# Nanobody swaps at a strand of a DUF4333 domain-containing protein

An arginine in a short strand marks the centre of this site on the target, a DUF4333 domain-containing protein from Geodermatophilaceae. Glycines and a threonine precede it, and an aspartate and a helix follow closely. All effects on binding described here, like the structures, are predicted by computation and have not been measured.

Target sequence: MALAVLVVVAASTMSSPLGGTRLDPAAVERAVADQFEDREGVALELSCADELPVRDGATYSCAGRTVDGEPVTISITLTGEDGDYTWAAS

Starting nanobody: EVQLVESGGGLVQAGGSLRLSCAASGFTSDNTLMTWYRQAPGKEREWVAAIDTDGTTWYADSVKGRFTISRDNSKNTVYLQMNSLKPEDTAVYYCNVEERLTPVLIKDYWGQGTQVTVSS

Folding the sequences together gives this model.
Amino acid sequence: MALAVLVVVAASTMSSPLGGTRLDPAAVERAVADQFEDREGVALELSCADELPVRDGATYSCAGRTVDGEPVTISITLTGEDGDYTWAAS
Amino acid sequence: EVQLVESGGGLVQAGGSLRLSCAASGFTSDNTLMTWYRQAPGKEREWVAAIDTDGTTWYADSVKGRFTISRDNSKNTVYLQMNSLKPEDTAVYYCNVEERLTPVLIKDYWGQGTQVTVSS
């Protein structure tokens, strides 16, 4: 599967510096959706931005929708530089 | 400390061949995706070819059939064999390595680039 992940990582910006650390959006989407379902009892479809740079305190919004059709905004907040994060639904 | 050192660039006539190397060191994970990019003057950086730890390869349409990416895990080195070179292949070629540190965390690194010039 020749995914856009290869193209998105660094090629599209070219203003980019010497590299960086980021969360894998697909992995975050799966992890948060699983945790949401465990907590709320309903499945969530989640779509986050293509790049989620790791920076202490950085916050990113992801668009979600429950299988019941209700929209949910998920906020991802980085806590530290090691890839730890919290999330919240609104 | 992670270091990437590219080599093998140069001047070559159209139809000729070059082999680029990117020697990588300092990684803490065996899960890496190694990629070649290129950038011609006045153009955006363009993805060329990639190879993962299992040896699966991907190529841009513009180079498929002419370029071959390979890796030697014992030397932590990725290669780009470029055959049937054309003037439009002229660019600075960059090595990129994505290191998967955890299931959710990726870190990438860039080399300094090596110039490839194809004359007609």
């Amino acid at each position: 599967m020749a995914l856009a992940v290869l193209v998105v990582v660094a090629a599209s910006t070219m203003s980019s510096p010497l590299g960086g650390t980021r969360l894998d959006p697909a992995a975050v989407e799966r992890a948060v959706a699983d945790q949401f379902e465990d907590r709320e009892g309903v499945a969530l479809e989640l779509s986050c931005a293509d790049e989620l740079p790791v920076r202490d305190g950085a916050t990113y919004s992801c668009a979600g929708r429950t299988v019941d059709g209700e929209p949910v905004t998920i906020s991802i907040t980085l806590t530290g530089e090691d890839g730890d994060y919290t999330w919240a639904a609104s | 400390e992670v270091q990437l050192v590219e080599s093998g660039g140069g001047l070559v006539q159209a139809g000729g061949s070059l082999r680029l190397s990117c020697a990588a060191s300092g990684f803490t994970s065996d899960n890496t995706l190694m990629t070649w990019y290129r950038q011609a003057p006045g153009k955006e950086r363009e993805w060329v070819a990639a190879i993962d730890t299992d040896g699966t390869t991907w190529y841009a349409d513009s180079v498929k059939g002419r370029f071959t990416i390979s890796r030697d895990n014992s030397k932590n080195t990725v290669y780009l064999q470029m055959n049937s070179l054309k003037p439009e292949d002229t660019a600075v070629y960059y090595c990129n390595v994505e290191e998967r540190l955890t299931p959710v965390l990726i870190k990438d690194y860039w080399g300094q680039g090596t110039q490839v010039t194809v004359s007609s």

Numbering is sequential along each chain, and residues belong to the nanobody unless marked as the target's. The starting CDR3 loop lies alongside the target strand, with Val104, Ile106 and Asp108 making backbone hydrogen bonds to target Asp24, Arg22 and Gly20, respectively. Glu98 and Asp108 form salt bridges with target Arg22, as Arg100 does with target Asp24. In the framework, Arg45 touches target Met14 and Trp110 touches target Leu18. Each trial alters the best design so far, called the parent, and is compared with it.

## 1. Val104 to Lys and Ile106 to His

Val104 rests against target Ala27, and Ile106 lies across target Arg22 and Asp24. The variant is predicted to bind much more weakly. It cannot be placed reliably on the target, but polar side chains may suit these close contacts less well than aliphatic ones.

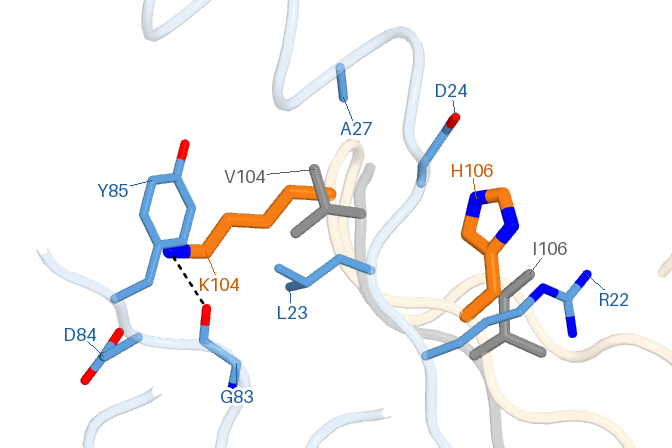
Val104 to Lys and Ile106 to His near target Arg22, Asp24 and Ala27, with old side chains gray, new ones orange and target residues blue. In every panel, a dashed line is a polar contact in that particular model; the text goes by what most predictions agree on, which may be fewer bonds.

## 2. Leu105 to Val and Tyr109 to Trp

In CDR3, Leu105 touches target Thr21 and Gly83, while Tyr109 has no consistent contact. These swaps are predicted to be helpful, and both enter the parent. The nanobody shifts, Val105 touches only target Gly83, and Trp109 finds no lasting partner. Valine's preference for strand conformations may help, although neither swap is tested alone.

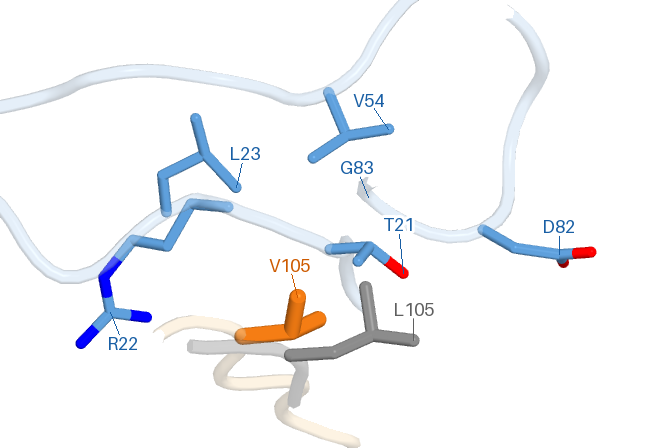
Leu105 to Val near target Thr21, Leu23 and Gly83.

## 3. Arg100 to Val and Pro103 to Leu

Arg100 pairs with target Asp24, and Pro103 only grazes target Ala27. Much weaker binding is predicted, with no dependable model of the complex. Valine cannot keep the salt bridge, and losing proline may also loosen CDR3.

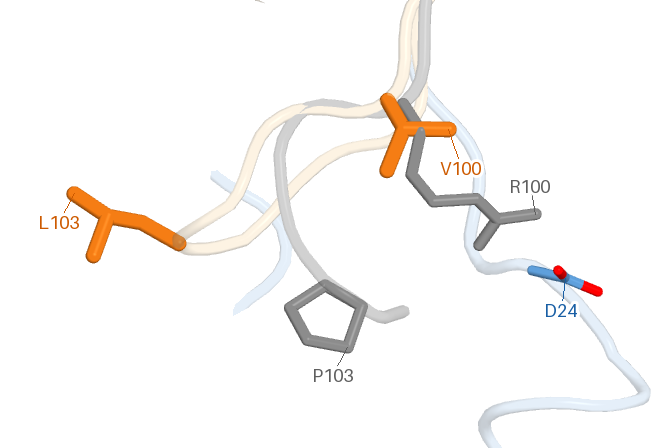
Arg100 to Val and Pro103 to Leu near target Asp24, overlaid on the parent's pose.

## 4. Ile106 to Gln and Asp108 to Thr

Ile106 covers target Arg22 and Asp24. Asp108, which lacks its original salt bridge in this parent, bonds to the backbone of target Gly20 through both backbone and side chain. The pair is predicted to be very harmful. Its contacts remain uncertain, though loss of nonpolar surface at 106 plausibly contributes.

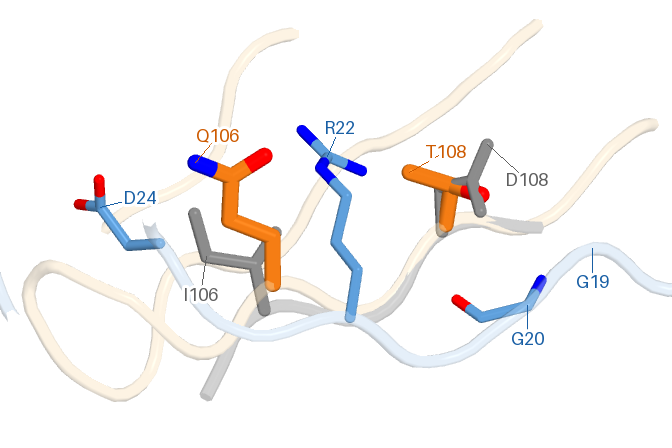
Ile106 to Gln and Asp108 to Thr near target Gly20, Arg22 and Asp24, overlaid on the parent's pose.

## 5. Val105 to Leu and Ile106 to Lys

Val105 meets target Gly83, while Ile106 leans on target Arg22 and Asp24. This design is predicted to bind far more weakly. In a shifted pose, Leu105 regains target Thr21, and Lys106 keeps the backbone bond to target Arg22 but loses the packing against it. Repulsion between lysine and arginine is a possible cause.

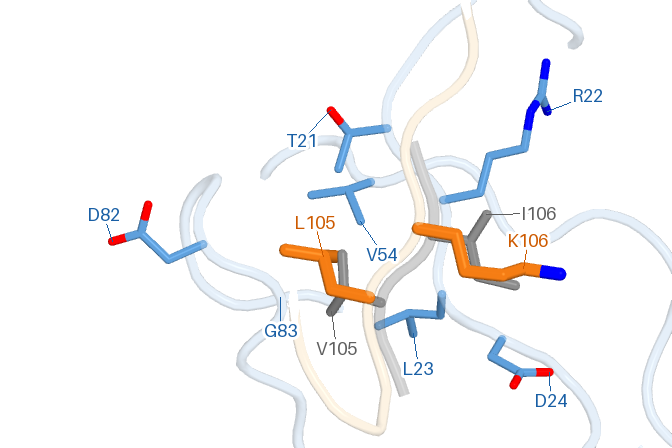
Val105 to Leu and Ile106 to Lys near target Thr21, Arg22, Asp24 and Gly83.

## 6. Lys107 to Ser and Asp108 to Thr

Lys107 lies against target Thr21, and Asp108 bonds to target Gly20. The swaps are predicted to be harmful. As the nanobody moves, Ser107 hydrogen-bonds to target Thr21 and Thr108 to target Arg22. These gains apparently fail to repay the lost lysine packing and side-chain bond to target Gly20.

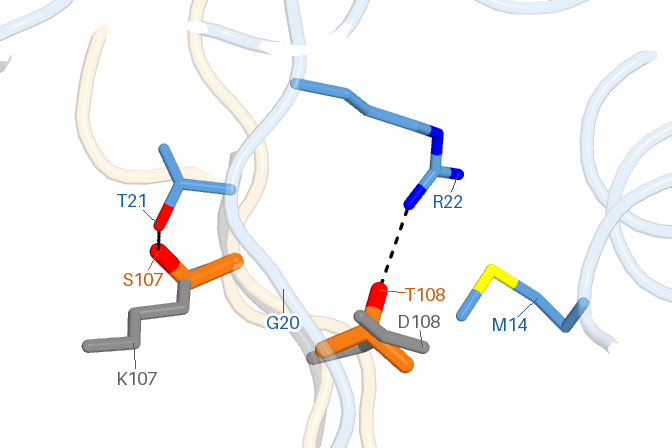
Lys107 to Ser and Asp108 to Thr near target Gly20, Thr21 and Arg22, with the parent overlaid on the new pose.

## 7. Ile106 to Leu and Asp108 to Ala

Ile106 spans target Arg22 and Asp24, and the Asp108 side chain reaches target Gly20. Binding is predicted to weaken. Leu106 keeps the same partners in an altered pose, whereas Ala108 retains only the backbone bond. The missing carboxylate could be responsible, as could leucine's different branching.

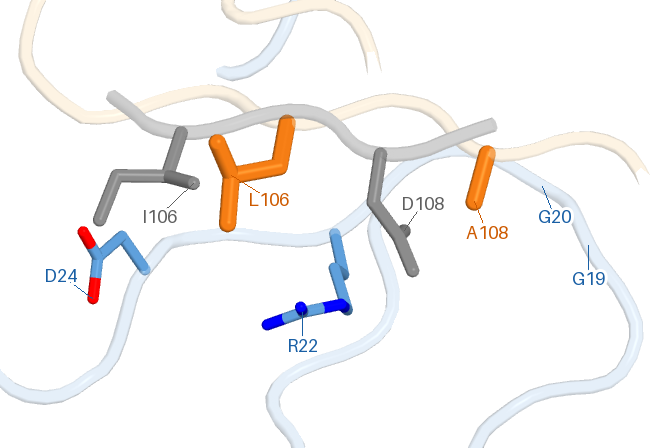
Ile106 to Leu and Asp108 to Ala near target Gly20, Arg22 and Asp24.

## 8. Arg100 to Lys and Ile106 to Glu

Both original residues contact target Asp24, and Ile106 also meets target Arg22. Together the swaps are predicted to be strongly harmful. The pose changes, with Lys100 keeping the salt bridge and Glu106 gaining one to target Arg22. However, Glu106 also sits near the negative target Asp24, which may cancel the benefit.

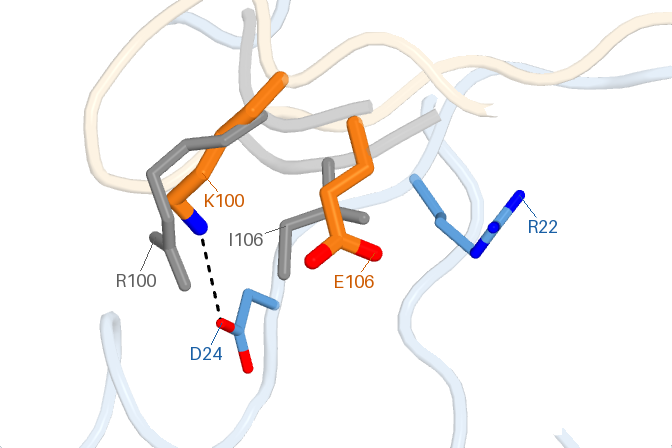
Arg100 to Lys and Ile106 to Glu beside target Arg22 and Asp24.

## 9. Arg100 to Asn and Ile106 to Val

Target Asp24 receives a salt bridge from Arg100 and packing from Ile106. The variant is predicted to bind more weakly. In its adjusted pose, Asn100 has no stable contact and Val106 meets only target Arg22. The shorter side chains seem to leave target Asp24 out of reach.

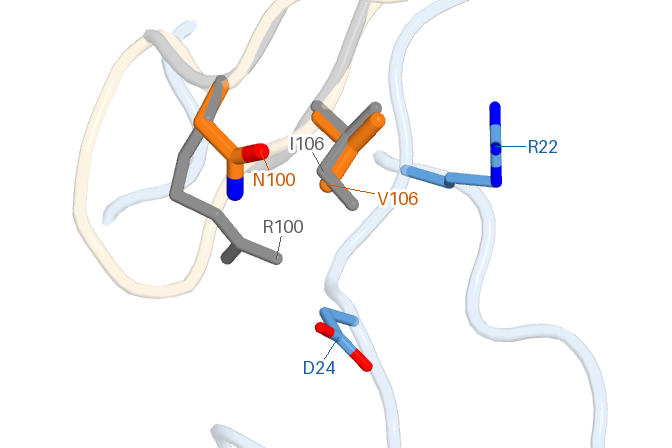
Arg100 to Asn and Ile106 to Val near target Arg22 and Asp24, with the parent overlaid on the new pose.

## 10. Arg100 to Lys and Val105 to Ile

Arg100 bridges to target Asp24, and Val105 sits against target Gly83. A large loss of binding is predicted, and no reliable arrangement emerges. Both swaps are conservative, and the known contacts do not explain so large an effect.

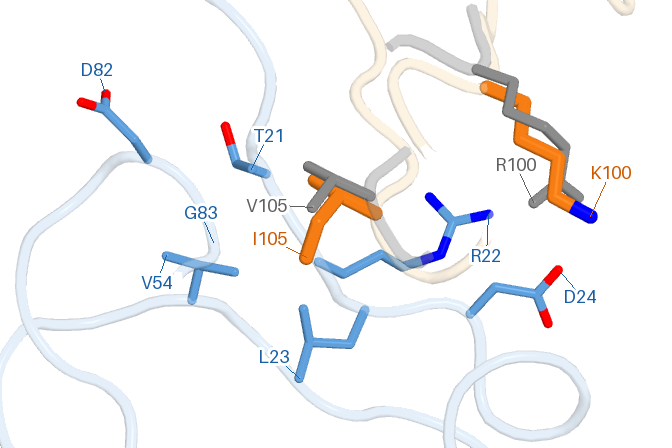
Arg100 to Lys and Val105 to Ile near target Asp24 and Gly83, overlaid on the parent's pose.

## 11. Arg100 to Lys and Asp108 to Glu

These swaps preserve the charges facing target Asp24 and Gly20, respectively. They are predicted to be harmful. Lys100 holds the salt bridge as the pose moves, but Glu108 lacks aspartate's side-chain bond to target Gly20. Side-chain geometry therefore appears to matter as well as charge.

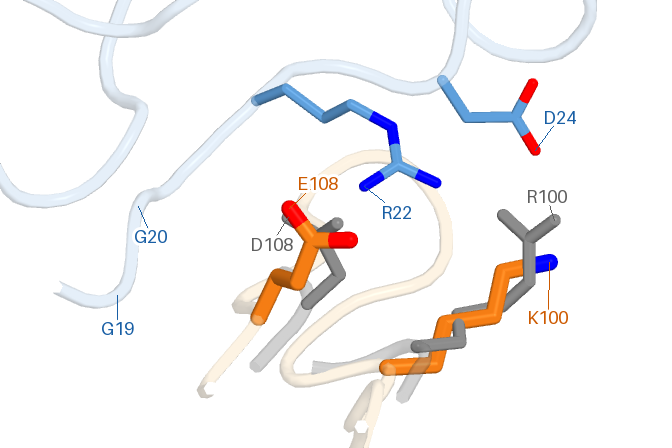
Arg100 to Lys and Asp108 to Glu near target Gly20, Arg22 and Asp24.

## 12. Glu98 to Arg and Val104 to Tyr

Glu98 pairs with target Arg22, and Val104 now touches Ala27 and Val28 of the target helix. The design is predicted to bind much more weakly, and its placement is uncertain. Arg98 would face a like charge, and tyrosine may be too bulky beside the helix.

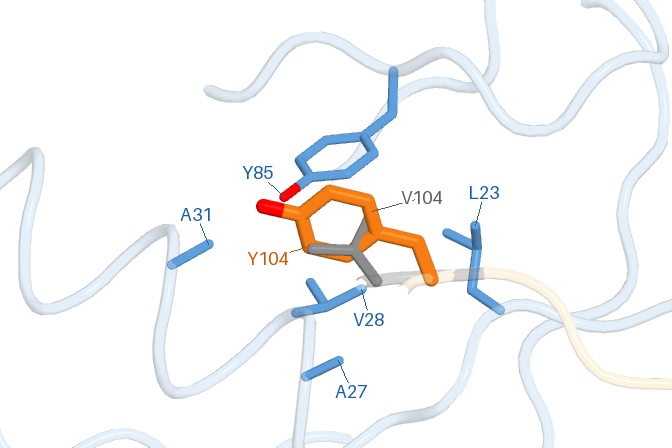
Val104 to Tyr near target Leu23, Ala27, Val28 and Tyr85.

## 13. Ile106 to Arg and Lys107 to Tyr

Ile106 contacts target Arg22 and Asp24, while Lys107 contacts target Thr21. This combination is predicted to be very harmful. No trustworthy complex results, but a positive charge beside target Arg22 may be unfavorable, as suggested for lysine in trial 5.

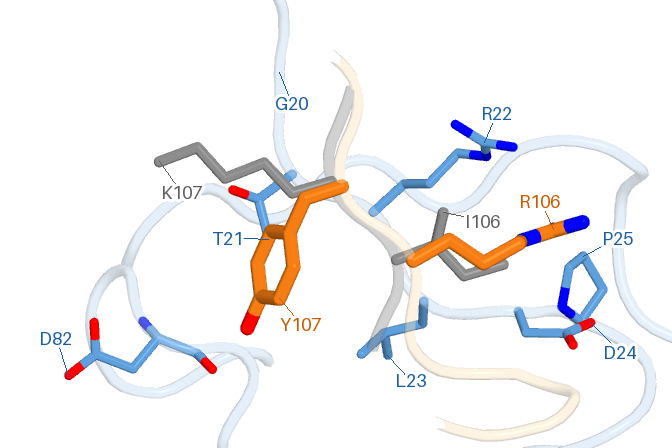
Ile106 to Arg and Lys107 to Tyr near target Thr21, Arg22 and Asp24, overlaid on the parent's pose.

## 14. Val104 to Ile and Ile106 to Glu

Val104 touches target Ala27 and Val28, and Ile106 covers target Arg22 and Asp24. Weaker binding is predicted. The nanobody resettles with Ile104 against target Leu23, Ala27 and Tyr85. Glu106 again pairs with target Arg22 while approaching target Asp24, so the same charge conflict probably applies.

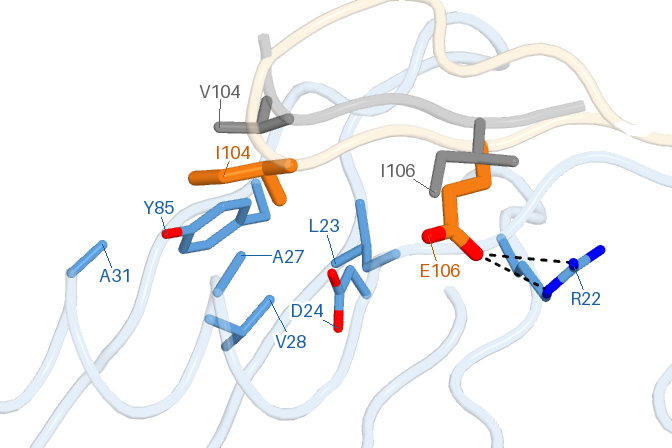
Val104 to Ile and Ile106 to Glu near target Arg22, Asp24, Ala27 and Tyr85, with the parent overlaid on the new pose.

## 15. Asp108 to Gln and Trp109 to Val

Asp108 bonds to target Gly20, whereas Trp109 has no persistent partner. The variant is predicted to bind more weakly. Gln108 keeps only the backbone bond, the pose moves, and Lys107 loses its contact with target Thr21. Either swap might loosen this end of the strand pairing.

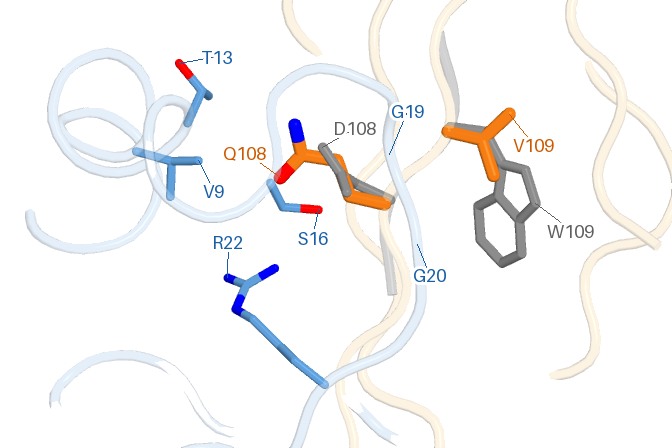
Asp108 to Gln and Trp109 to Val near target Gly19, Gly20 and Arg22, with the parent overlaid on the new pose.

## 16. Thr57 to Ala and Asp108 to Trp

Thr57 in CDR2 makes no regular contact, and Asp108 bonds to target Gly20. This design is predicted to bind more tightly and becomes the parent. In a shifted pose, Trp108 keeps the backbone bond and lies over target Gly19, Gly20 and Thr21. Lys107 gains a hydrogen bond to target Thr21, and Trp110 a backbone bond to target Leu18.

Glycines leave the backbone exposed, offering a flat surface to an aromatic ring. That packing probably outweighs the lost aspartate bond, although a contribution from Ala57 cannot be excluded.

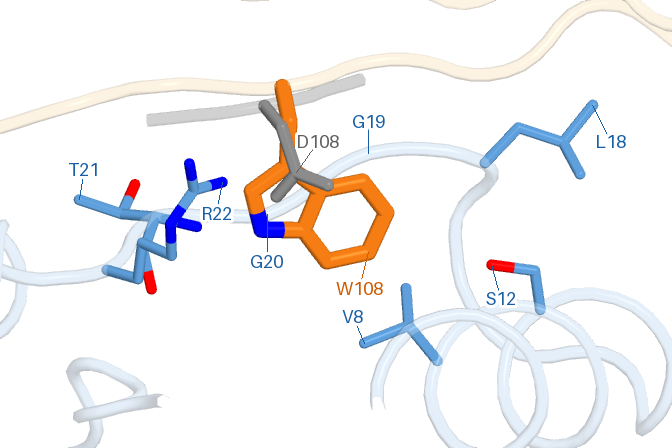
Asp108 to Trp near target Leu18, Gly19, Gly20 and Thr21.

## 17. Val104 to Ile and Ile106 to Gln

In the new parent, Val104 touches target Leu23 and Ala27, and Ile106 still spans target Arg22 and Asp24. The swaps are predicted to be severely harmful. Ile104 keeps valine's contacts and Trp108 reaches target Arg22, but Gln106 trades its packing for a hydrogen bond to that arginine. This trade is the likelier cause.

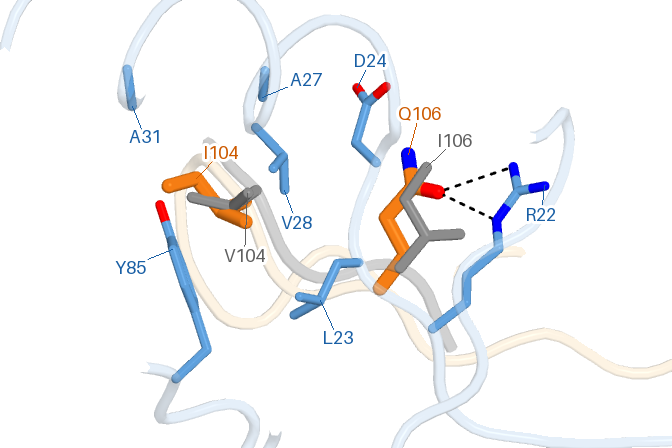
Val104 to Ile and Ile106 to Gln near target Arg22, Leu23, Asp24 and Ala27.

## 18. Val104 to Arg and Ile106 to Trp

Val104 and Ile106 hold the backbone of target Asp24 and Arg22, with Val104 also against target Leu23 and Ala27. Far weaker binding is predicted, without a credible pose. Such large side chains may keep the backbones from pairing.

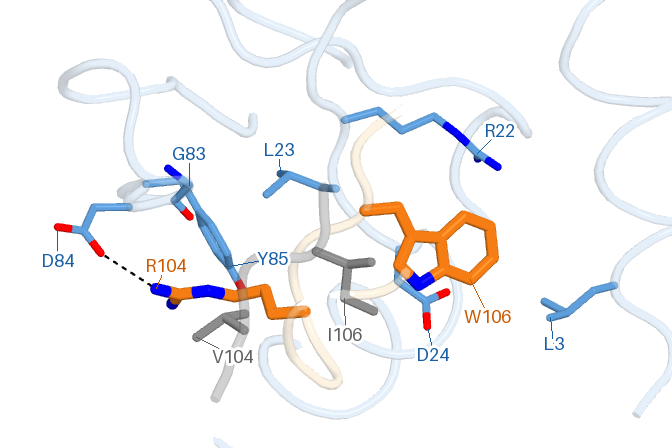
Val104 to Arg and Ile106 to Trp near target Arg22, Leu23, Asp24 and Tyr85.

## 19. Thr28 to Leu and Glu99 to Asp

Neither Thr28 in CDR1 nor Glu99 in CDR3 touches the target consistently. The swaps are predicted to be helpful, and both are kept. The new residues also lack lasting partners, so direct contacts do not explain the gain.

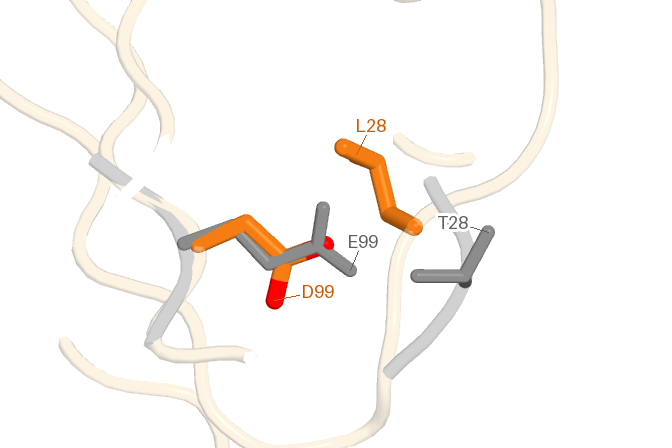
Thr28 to Leu and Glu99 to Asp, with no target residue close enough to draw.

## The resulting design

The best design comes from trial 19 and is predicted to bind much more tightly than the start. It carries Thr28 to Leu, Thr57 to Ala, Glu99 to Asp, Leu105 to Val, Asp108 to Trp and Tyr109 to Trp.

Final sequence: EVQLVESGGGLVQAGGSLRLSCAASGFLSDNTLMTWYRQAPGKEREWVAAIDTDGTAWYADSVKGRFTISRDNSKNTVYLQMNSLKPEDTAVYYCNVEDRLTPVVIKWWWGQGTQVTVSS

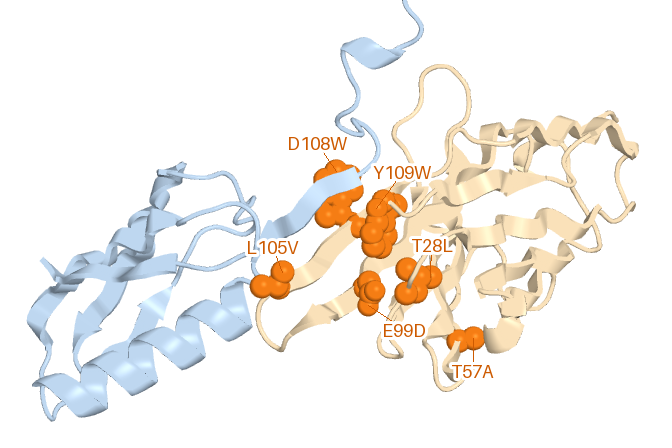
The final complex, with the target pale blue, the nanobody pale orange and side chains that differ from the start as orange spheres.

## What this target wants from a binder

The predictions favor backbone pairing along the target strand, from nanobody positions 104, 106, 108 and 110 to target Asp24, Arg22, Gly20 and Leu18. They favor compact, branched aliphatic side chains at 104 to 106, particularly Ile106, with Glu98 and Arg100 supplying the charges opposite target Arg22 and Asp24. Lys107 suits target Thr21, while tryptophans at 108 and 110 cover the target's glycines and Leu18.

Because the swaps come in pairs, preferences at single positions remain inferences. The predictions argue against polar, charged or aromatic residues at 104 and 106, reversing the charge at 98, replacing Arg100, and giving up aspartate at 108 without broad packing in return. They generally favor preserving close packing over exchanging it for a new side-chain hydrogen bond.